Engineer: The target is an SgcJ/EcaC family oxidoreductase from Betaproteobacteria: MSTDEEQIRALVEMWLSATAAGDVDTVLDLMAADAMFMSAGQPPMVGREAFARGLTKLLTDNVIRSVSDIQEIVVCGDLAYVRTKLAVTITSKHGKTPMLRNGDTMSILRREADGRWRLSRDANMLVVVA

The starting binder is a nanobody: QVQLQESGGGLVQPGGSLRLSCAASGRNFDTSGLGWFRQAPGKGREFVASIGGYTKKTDYTDSVKGRFTISRDNAKNTMYLQMNNLKPEDTATYYCARREGARLFRSVSDVDHWGQGTQVTVSS

Predicted structure:
Amino acid sequence: MSTDEEQIRALVEMWLSATAAGDVDTVLDLMAADAMFMSAGQPPMVGREAFARGLTKLLTDNVIRSVSDIQEIVVCGDLAYVRTKLAVTITSKHGKTPMLRNGDTMSILRREADGRWRLSRDANMLVVVA
Amino acid sequence: QVQLQESGGGLVQPGGSLRLSCAASGRNFDTSGLGWFRQAPGKGREFVASIGGYTKKTDYTDSVKGRFTISRDNAKNTMYLQMNNLKPEDTATYYCARREGARLFRSVSDVDHWGQGTQVTVSS
């Protein structure tokens, strides 16, 4: 059996690889039904359906590749937080110049009733760098 | 724990229609990737159709596109395969399939739970 920290690292890795593969169903399965995503200058995005619409729209014309450098994982019972440095490359399927965004993120995870860790809250400070 | 039971198979003439059902038990049916495979005598199980857990995006093997429709009713824990314009080459044992994750799948190696199968025979 893996530890809570190992399970959370696996969740982060699966999120990045599923996003790169365009596998929206896997990404949605890694989050709570009421997960909230916060970015500077944007209203919060709440829930799997809202996230799925945004991600699917972006994936229509783009490929998303991300590299996450986990800075800390702190687990307390059924709650955890993860702080990362995240770099996201968004590459157009239509030959346009890739967009690079990077910055710090803070995520709150919760172990749900089925025993799985899921993303509950996410805040990012990503900015465009190229 | 997870149990899958197919129904709705039978004998039908070419050009006819059948609807297969897969009743499921166990947790997380409504978020699992689901699918249908079939096996003709002397062949391996081959992919027919799949449906995603959250997006409900569908995928089909080429030979059934436009003729078969996969669907799910999460309130009833049931998956369906509507088979129209059936051909003799569709004759097989049809198996419902479920994976532990939510994504679509095409390979038998992606399947975590199988049903027992239901026979579909297309003959004059």
């Amino acid at each position: 059996m893996s530890t809570d920290e190992e399970q959370i690292r696996a969740l982060v890795e699966m999120w990045l690889s599923a996003t790169a593969a365009g596998d929206v169903d896997t990404v949605l399965d890694l989050m709570a039904a009421d997960a909230m995503f916060m970015s500077a200058g944007q209203p919060p995005m709440v829930g799997r359906e809202a996230f799925a619409r945004g991600l699917t729209k972006l994936l229509t014309d783009n490929v998303i590749r991300s590299v996450s450098d986990i800075q800390e994982i702190v687990v307390c019972g059924d709650l955890a937080y993860v702080r990362t440095k995240l770099a996201v490359t968004i590459t157009s399927k239509h030959g346009k110049t890739p967009m690079l965004r990077n910055g710090d993120t803070m995520s709150i995870l919760r172990r749900e009733a089925d025993g799985r860790w899921r993303l509950s809250r996410d805040a990012n400070m990503l900015v465009v760098v190229a | 724990q997870v149990q899958l039971q197919e129904s709705g198979g039978g004998l039908v003439q070419p050009g006819g229609s059948l609807r297969l059902s897969c009743a499921a038990s166990g947790r997380n049916f409504d978020t699992s990737g689901l699918g249908w495979f079939r096996q003709a005598p002397g062949k391996g199980r081959e992919f027919v159709a799949s449906i995603g857990g959250y997006t409900k995006k569908t995928d089909y093997t080429d030979s059934v596109k436009g003729r078969f429709t996969i669907s799910r009713d999460n309130a009833k824990n049931t998956m369906y395969l509507q088979m129209n314009n059936l051909k003799p080459e569709d004759t097989a044992t049809y198996y419902c399939a479920r994976r532990e994750g939510a994504r679509l799948f095409r390979s038998v190696s992606d399947v975590d739970h199988w049903g027992q199968g239901t026979q579909v025979t297309v003959s004059s």

With each chain numbered sequentially, how does the nanobody sit?

Analyst: The structures are computed, so every effect on binding is a prediction rather than a measurement. Two binder loops meet an acidic, mostly helical patch. In CDR2, Tyr54 lies against target Asp25, Leu28, Asp29 and Arg48, with a backbone hydrogen bond to Asp25 and another hydrogen bond to Asp29. Thr55 rests on target Val24 and Asp25, bonding to the latter through both backbone and side chain. In CDR3, Ala102 contacts target Asp25 and Asp29, and Arg103 leans on target Asp23.

Engineer: The first step is p.Thr55Lys in the binder. What happens?

Analyst: Predicted affinity decreases sharply. Threonine offers target Asp25 a hydroxyl at short range, while the lysine variant has no reliable placement. Despite its complementary charge, lysine may be too long to replace that bond.

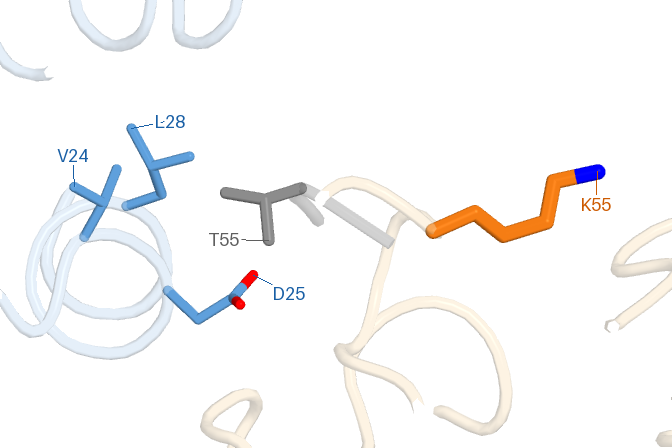
Binder p.Thr55Lys is overlaid on the starting pose near target Val24, Asp25 and Leu28, with the old side chain gray, the new one orange and target residues blue. Dashes in these pictures mark polar contacts in a single prediction; the text counts only contacts that most of the models share.

Engineer: What about p.Gly52Asn, p.Gly53Leu and p.Arg103Lys together?

Analyst: They are expected to hurt badly compared with the parent, meaning the best design so far. Both CDR2 glycines graze target Asp25, and Arg103 contacts target Asp23, but the variant finds no dependable pose. Crowding near Asp25 is plausible, though no substitution can be singled out.

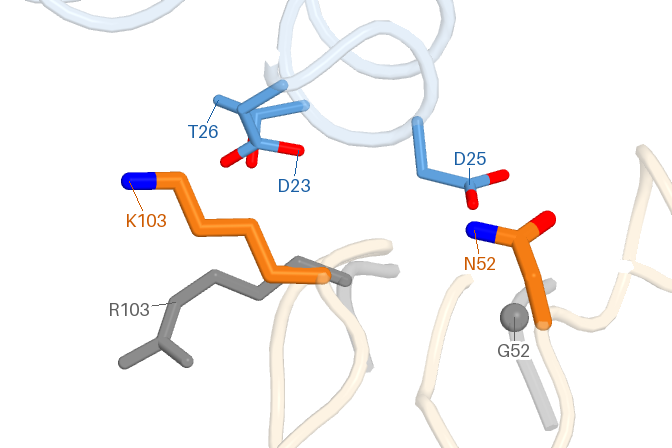
Binder p.Arg103Lys and p.Gly52Asn are overlaid on the parent's pose beside target Asp23, Asp25 and Thr26.

Engineer: And p.Thr31Arg, p.Gly53Arg and p.Arg103Leu?

Analyst: That set is predicted to be very damaging. In the parent, CDR1 Thr31 brushes target Asp29; the variant's contacts are uncertain. Arginines might seem suited to an acidic patch, but one replaces a tiny glycine, while leucine removes the positive charge beside target Asp23.

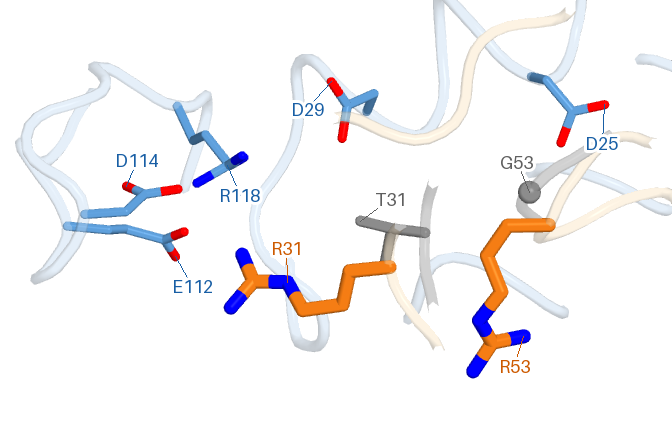
Binder p.Thr31Arg and p.Gly53Arg appear with target Asp25, Asp29, Glu112, Asp114 and Arg118.

Engineer: How do p.Gly52His, p.Gly53Leu and p.Ala102Leu fare?

Analyst: They are predicted to destabilize the complex severely. Three small residues bordering target Asp25 all become bulky, and no convincing pose emerges. The loops may be unable to approach closely enough.

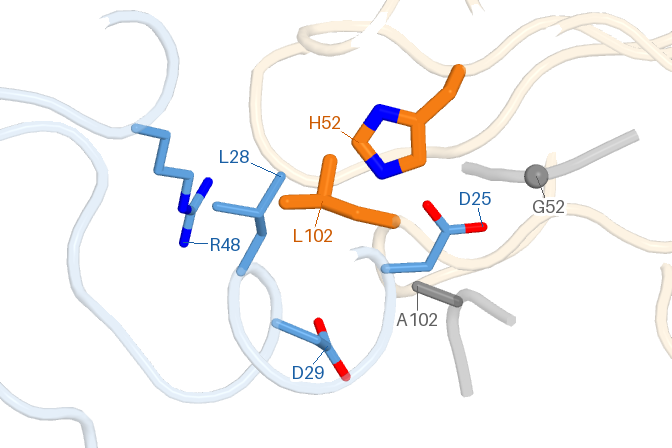
Binder p.Ala102Leu and p.Gly52His are shown with target Asp25, Leu28, Asp29 and Arg48.

Engineer: The next step combines p.Gly53Ala, p.Gly101Ala and p.Ala102Asp.

Analyst: Predicted affinity decreases steeply, and the binder's placement becomes unclear. Gly101 in CDR3 has no consistent target contact to lose, but Ala102 lies against target Asp25 and Asp29, which would probably repel an aspartate. Losing two flexible glycines could also strain the loops.

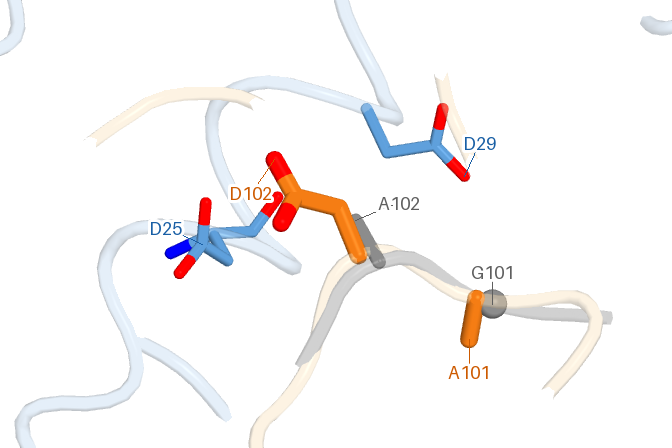
Binder p.Ala102Asp and p.Gly101Ala are overlaid on the parent's pose near target Asp25 and Asp29.

Engineer: What does p.Arg99Ser do?

Analyst: It is predicted to be advantageous, and this variant becomes the parent. Neither residue at this CDR3 position touches the target consistently, so the contacts don't explain the gain.

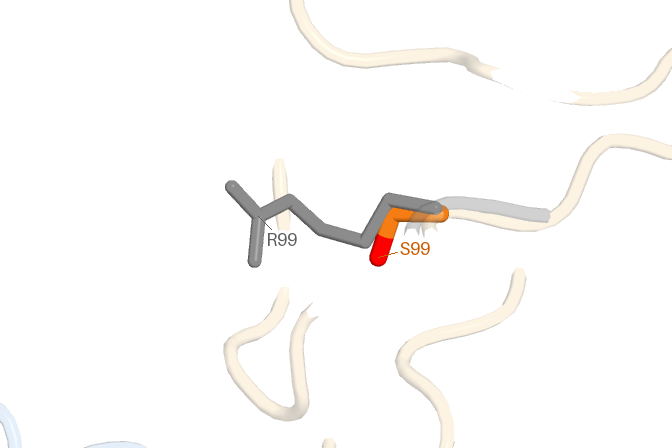
Binder p.Arg99Ser is shown with no target residue close enough to draw.

Engineer: Then come p.Gly52Glu, p.Tyr54His and p.Ala102Ile.

Analyst: These are expected to hurt greatly, and no trustworthy pose results. Glutamate brings negative charge toward target Asp25, histidine may not reproduce tyrosine's broad contact or its bond to target Asp29, and isoleucine adds bulk beside both aspartates. Any of these could contribute.

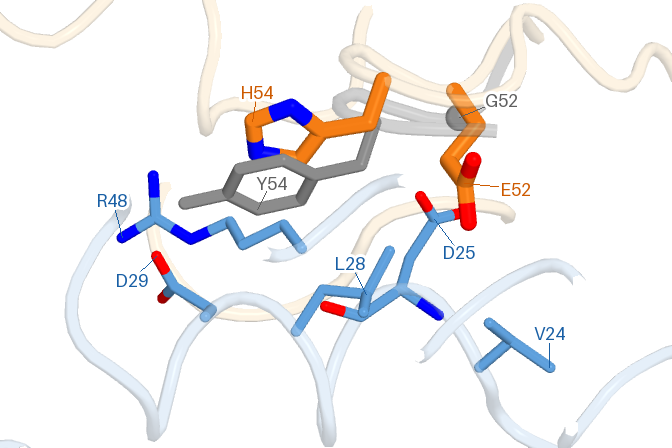
Binder p.Tyr54His and p.Gly52Glu are overlaid on the parent's pose with target Val24, Asp25, Leu28, Asp29 and Arg48.

Engineer: What follows from p.Asn28Arg, p.Gly33Ala and p.Gly52Ser?

Analyst: Predicted affinity increases, and all three carry forward. In CDR1, Asn28 only skims target Asp114, whereas Arg28 forms salt bridges with target Asp29 and Asp114, albeit near the target's positive Arg116 and Arg118. Ser52 turns a glancing contact with target Asp25 into packing and a hydrogen bond. Position 33, also in CDR1, has no regular contact either way. Elsewhere, binder Arg103 gains a salt bridge to target Asp23. The new interactions suit an acidic surface, but the credit belongs to the set.

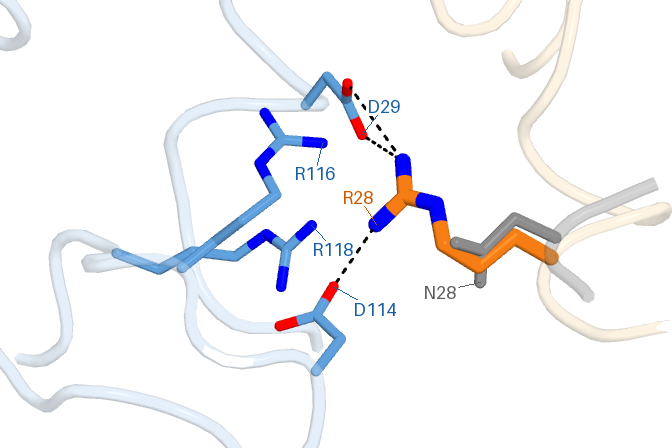
Binder p.Asn28Arg appears with target Asp29, Asp114, Arg116 and Arg118.

Engineer: How about p.Arg28Val, p.Thr31His and p.Ala102Glu?

Analyst: The combination is predicted to be highly damaging, with no reliable pose. Valine cannot make Arg28's salt bridges, histidine enlarges a residue bordering target Asp29, and glutamate at 102 would probably be repelled by target Asp25 and Asp29.

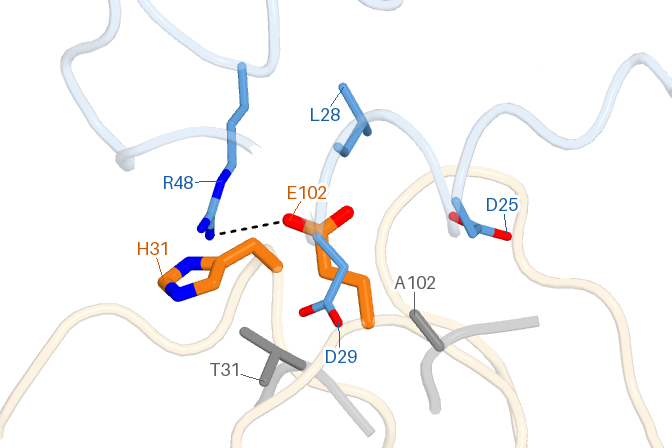
Binder p.Ala102Glu and p.Thr31His are shown with target Asp25, Leu28, Asp29 and Arg48.

Engineer: And p.Arg28Asp, p.Lys56Gly and p.Ala102Ser?

Analyst: Predicted affinity decreases greatly, and the new contacts can't be assigned. Aspartate reverses the charge that pairs with target Asp29 and Asp114, glycine removes a CDR2 lysine grazing target Asp25, and serine makes Ala102's small contact polar. A less positive binder may suit this patch poorly.

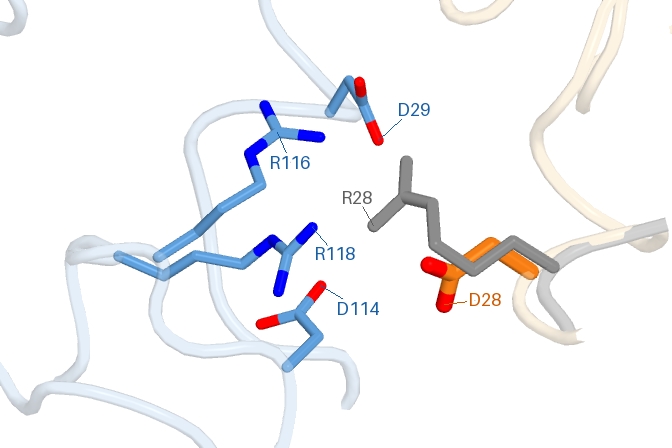
Binder p.Arg28Asp is overlaid on the parent's pose near target Asp29, Asp114, Arg116 and Arg118.

Engineer: What happens with p.Arg28Tyr alone?

Analyst: It is expected to hurt, though less drastically. Tyrosine gives up the salt bridges and settles against target Ala33 and Asp34, and the pose shifts. Binder Thr31 now meets target Arg48 and Glu49. Binder Tyr54 reaches target Ala52 but loses its packing against Asp25 and Asp29 and its bond to Asp29. The new contacts apparently don't compensate, and Arg28 stays.

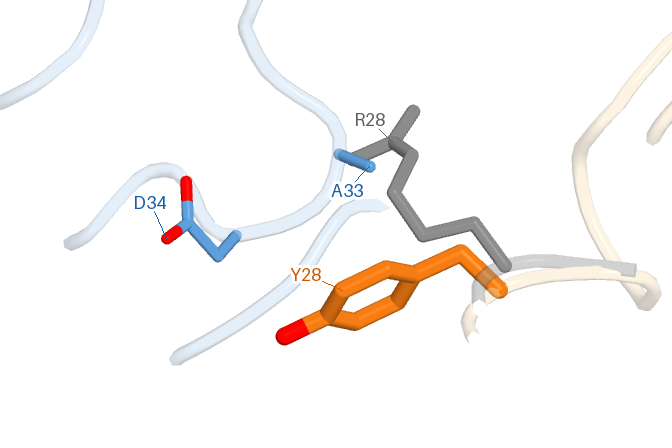
Binder p.Arg28Tyr appears beside target Ala33 and Asp34, with the parent overlaid on the new pose.

Engineer: What is the effect of p.Ser52Tyr?

Analyst: It is predicted to destabilize the complex strongly. Serine fits against target Asp25 and hydrogen-bonds to it, while the tyrosine variant has no settled placement. Both carry a hydroxyl, so the ring's bulk is the likely problem.

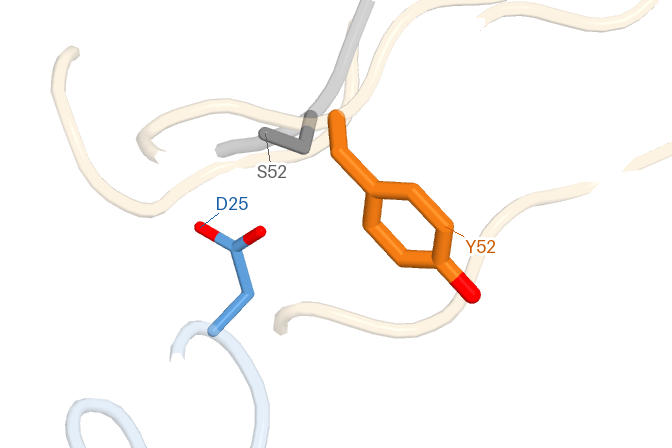
Binder p.Ser52Tyr is shown with target Asp25.

Engineer: And p.Tyr54Phe?

Analyst: Predicted affinity decreases sharply, and the pose becomes uncertain. Phenylalanine keeps the ring but lacks the hydroxyl, which suggests that tyrosine's hydrogen bond to target Asp29 helps anchor the binder.

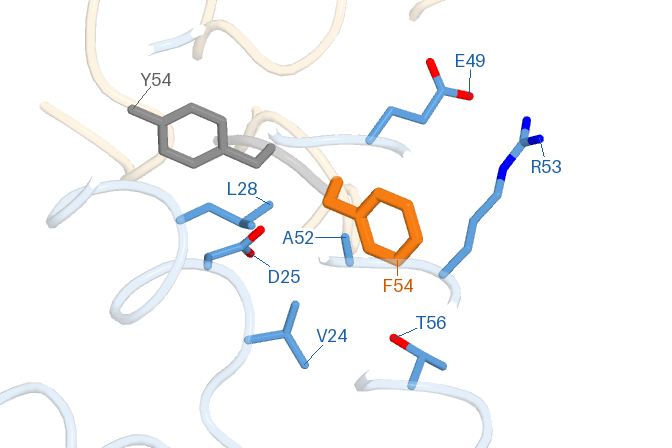
Binder p.Tyr54Phe appears with target Val24, Asp25, Leu28, Glu49, Ala52, Arg53 and Thr56.

Engineer: How does p.Ser52Ala compare with the parent?

Analyst: It is predicted to be tolerated, with essentially no change, and the parent keeps serine. Alanine loses the hydrogen bond and only brushes target Asp25. Small size therefore seems to matter more here than that bond.

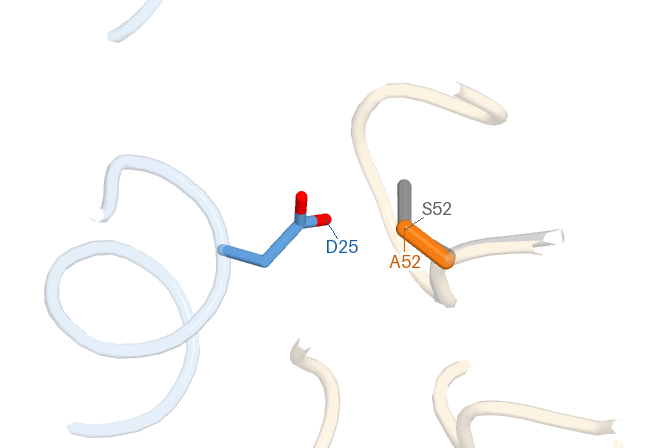
Binder p.Ser52Ala is shown beside target Asp25.

Engineer: The next step brings p.Gly53Ser, p.Thr55Ile and p.Lys57His.

Analyst: Together these CDR2 substitutions are predicted to be very damaging. Ser53 gains a backbone hydrogen bond to target Asp25. Ile55 keeps threonine's packing and backbone bond but loses the side-chain bond to Asp25. Position 57 has no persistent contact before or after. Binder Arg28 loses its bridge to target Asp29, moves away from target Arg118, and nestles against target Asp114, bonding to its backbone. The missing Thr55 hydroxyl would fit the earlier lysine result, but this step doesn't isolate it.

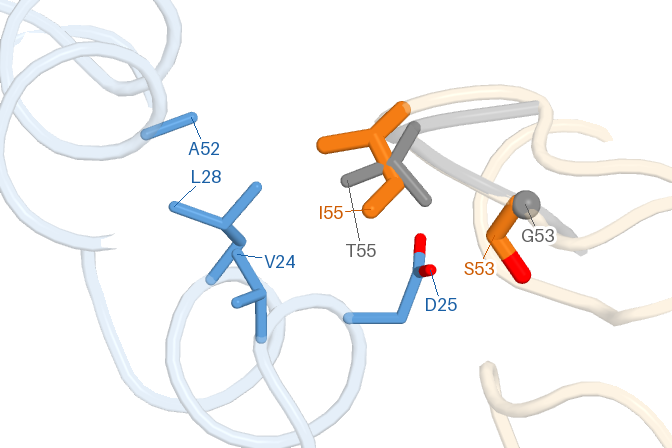
Binder p.Thr55Ile and p.Gly53Ser appear with target Val24, Asp25, Leu28 and Ala52.

Engineer: What about p.Arg103Tyr?

Analyst: That substitution is expected to hurt badly. Arginine lies against target Asp23 and forms a salt bridge with it, whereas the variant can't be placed with confidence. A neutral ring presumably cannot replace that charge pairing.

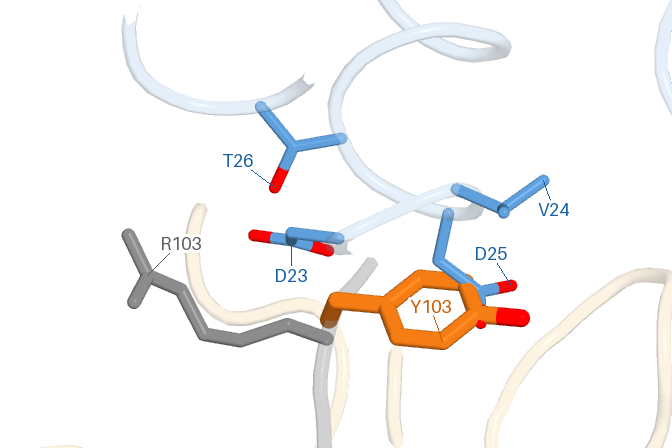
Binder p.Arg103Tyr is overlaid on the parent's pose near target Asp23, Val24, Asp25 and Thr26.

Engineer: And p.Thr31Gly?

Analyst: It is predicted to stabilize the complex, and it is kept. Threonine's faint contact with target Asp29 disappears. Binder Arg28 loses its bridge to Asp29, but also its proximity to target Arg116 and Arg118. Reduced repulsion or a more flexible CDR1 might account for the gain, though the contacts don't settle it.

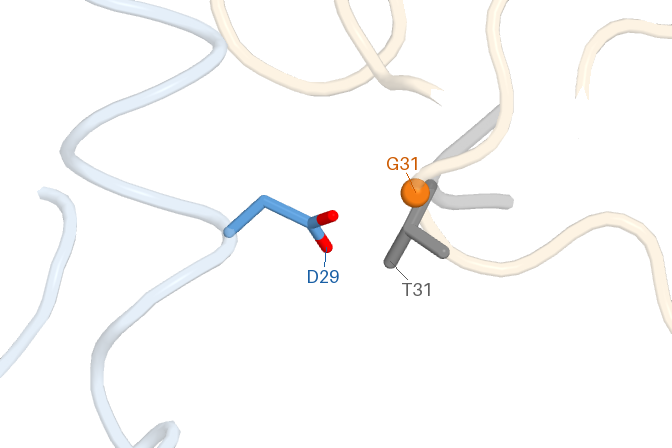
Binder p.Thr31Gly is shown with target Asp29.

Engineer: Which design comes out best overall?

Analyst: The one carrying p.Asn28Arg, p.Thr31Gly, p.Gly33Ala, p.Gly52Ser and p.Arg99Ser. Its predicted affinity is far above the starting design's, and its interface is modeled with confidence.

Its sequence is: QVQLQESGGGLVQPGGSLRLSCAASGRRFDGSALGWFRQAPGKGREFVASISGYTKKTDYTDSVKGRFTISRDNAKNTMYLQMNNLKPEDTATYYCARSEGARLFRSVSDVDHWGQGTQVTVSS

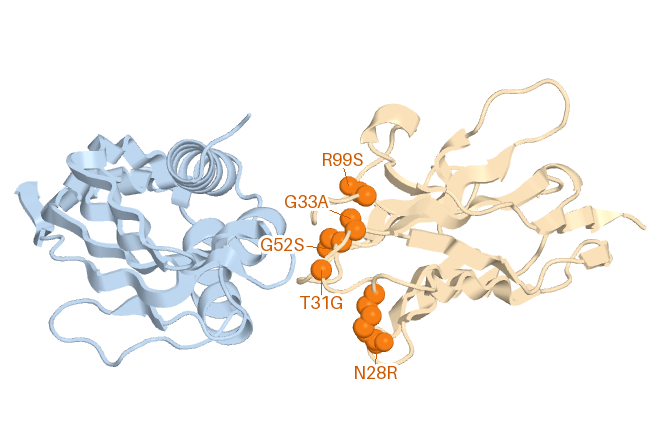
The whole final complex shows the target in pale blue and the binder in pale orange, with side chains that differ from the start as orange spheres.

Engineer: So what does this target want from a binder?

Analyst: The predictions favor hydrogen-bond donors and well-placed positive charge facing target Asp23, Asp25 and Asp29. Binder positions 52, 54, 55, 102 and 103 carry the interface. They favor a small serine or alanine at 52, tyrosine with its hydroxyl at 54, threonine at 55 and arginine at 103. Alanine at 102 and glycine at 53 look worth keeping, although they change only alongside other substitutions. Outside that core, arginine is preferred to tyrosine at 28, and Gly31 and Ser99 are expected to help without steady target contacts.

The predictions argue against bulk at 52, losing the hydroxyl at 54 or 55, and probably acidic side chains facing the aspartates. Positive charge alone is not enough, as lysine at 55 suggests: the side chain also has to fit.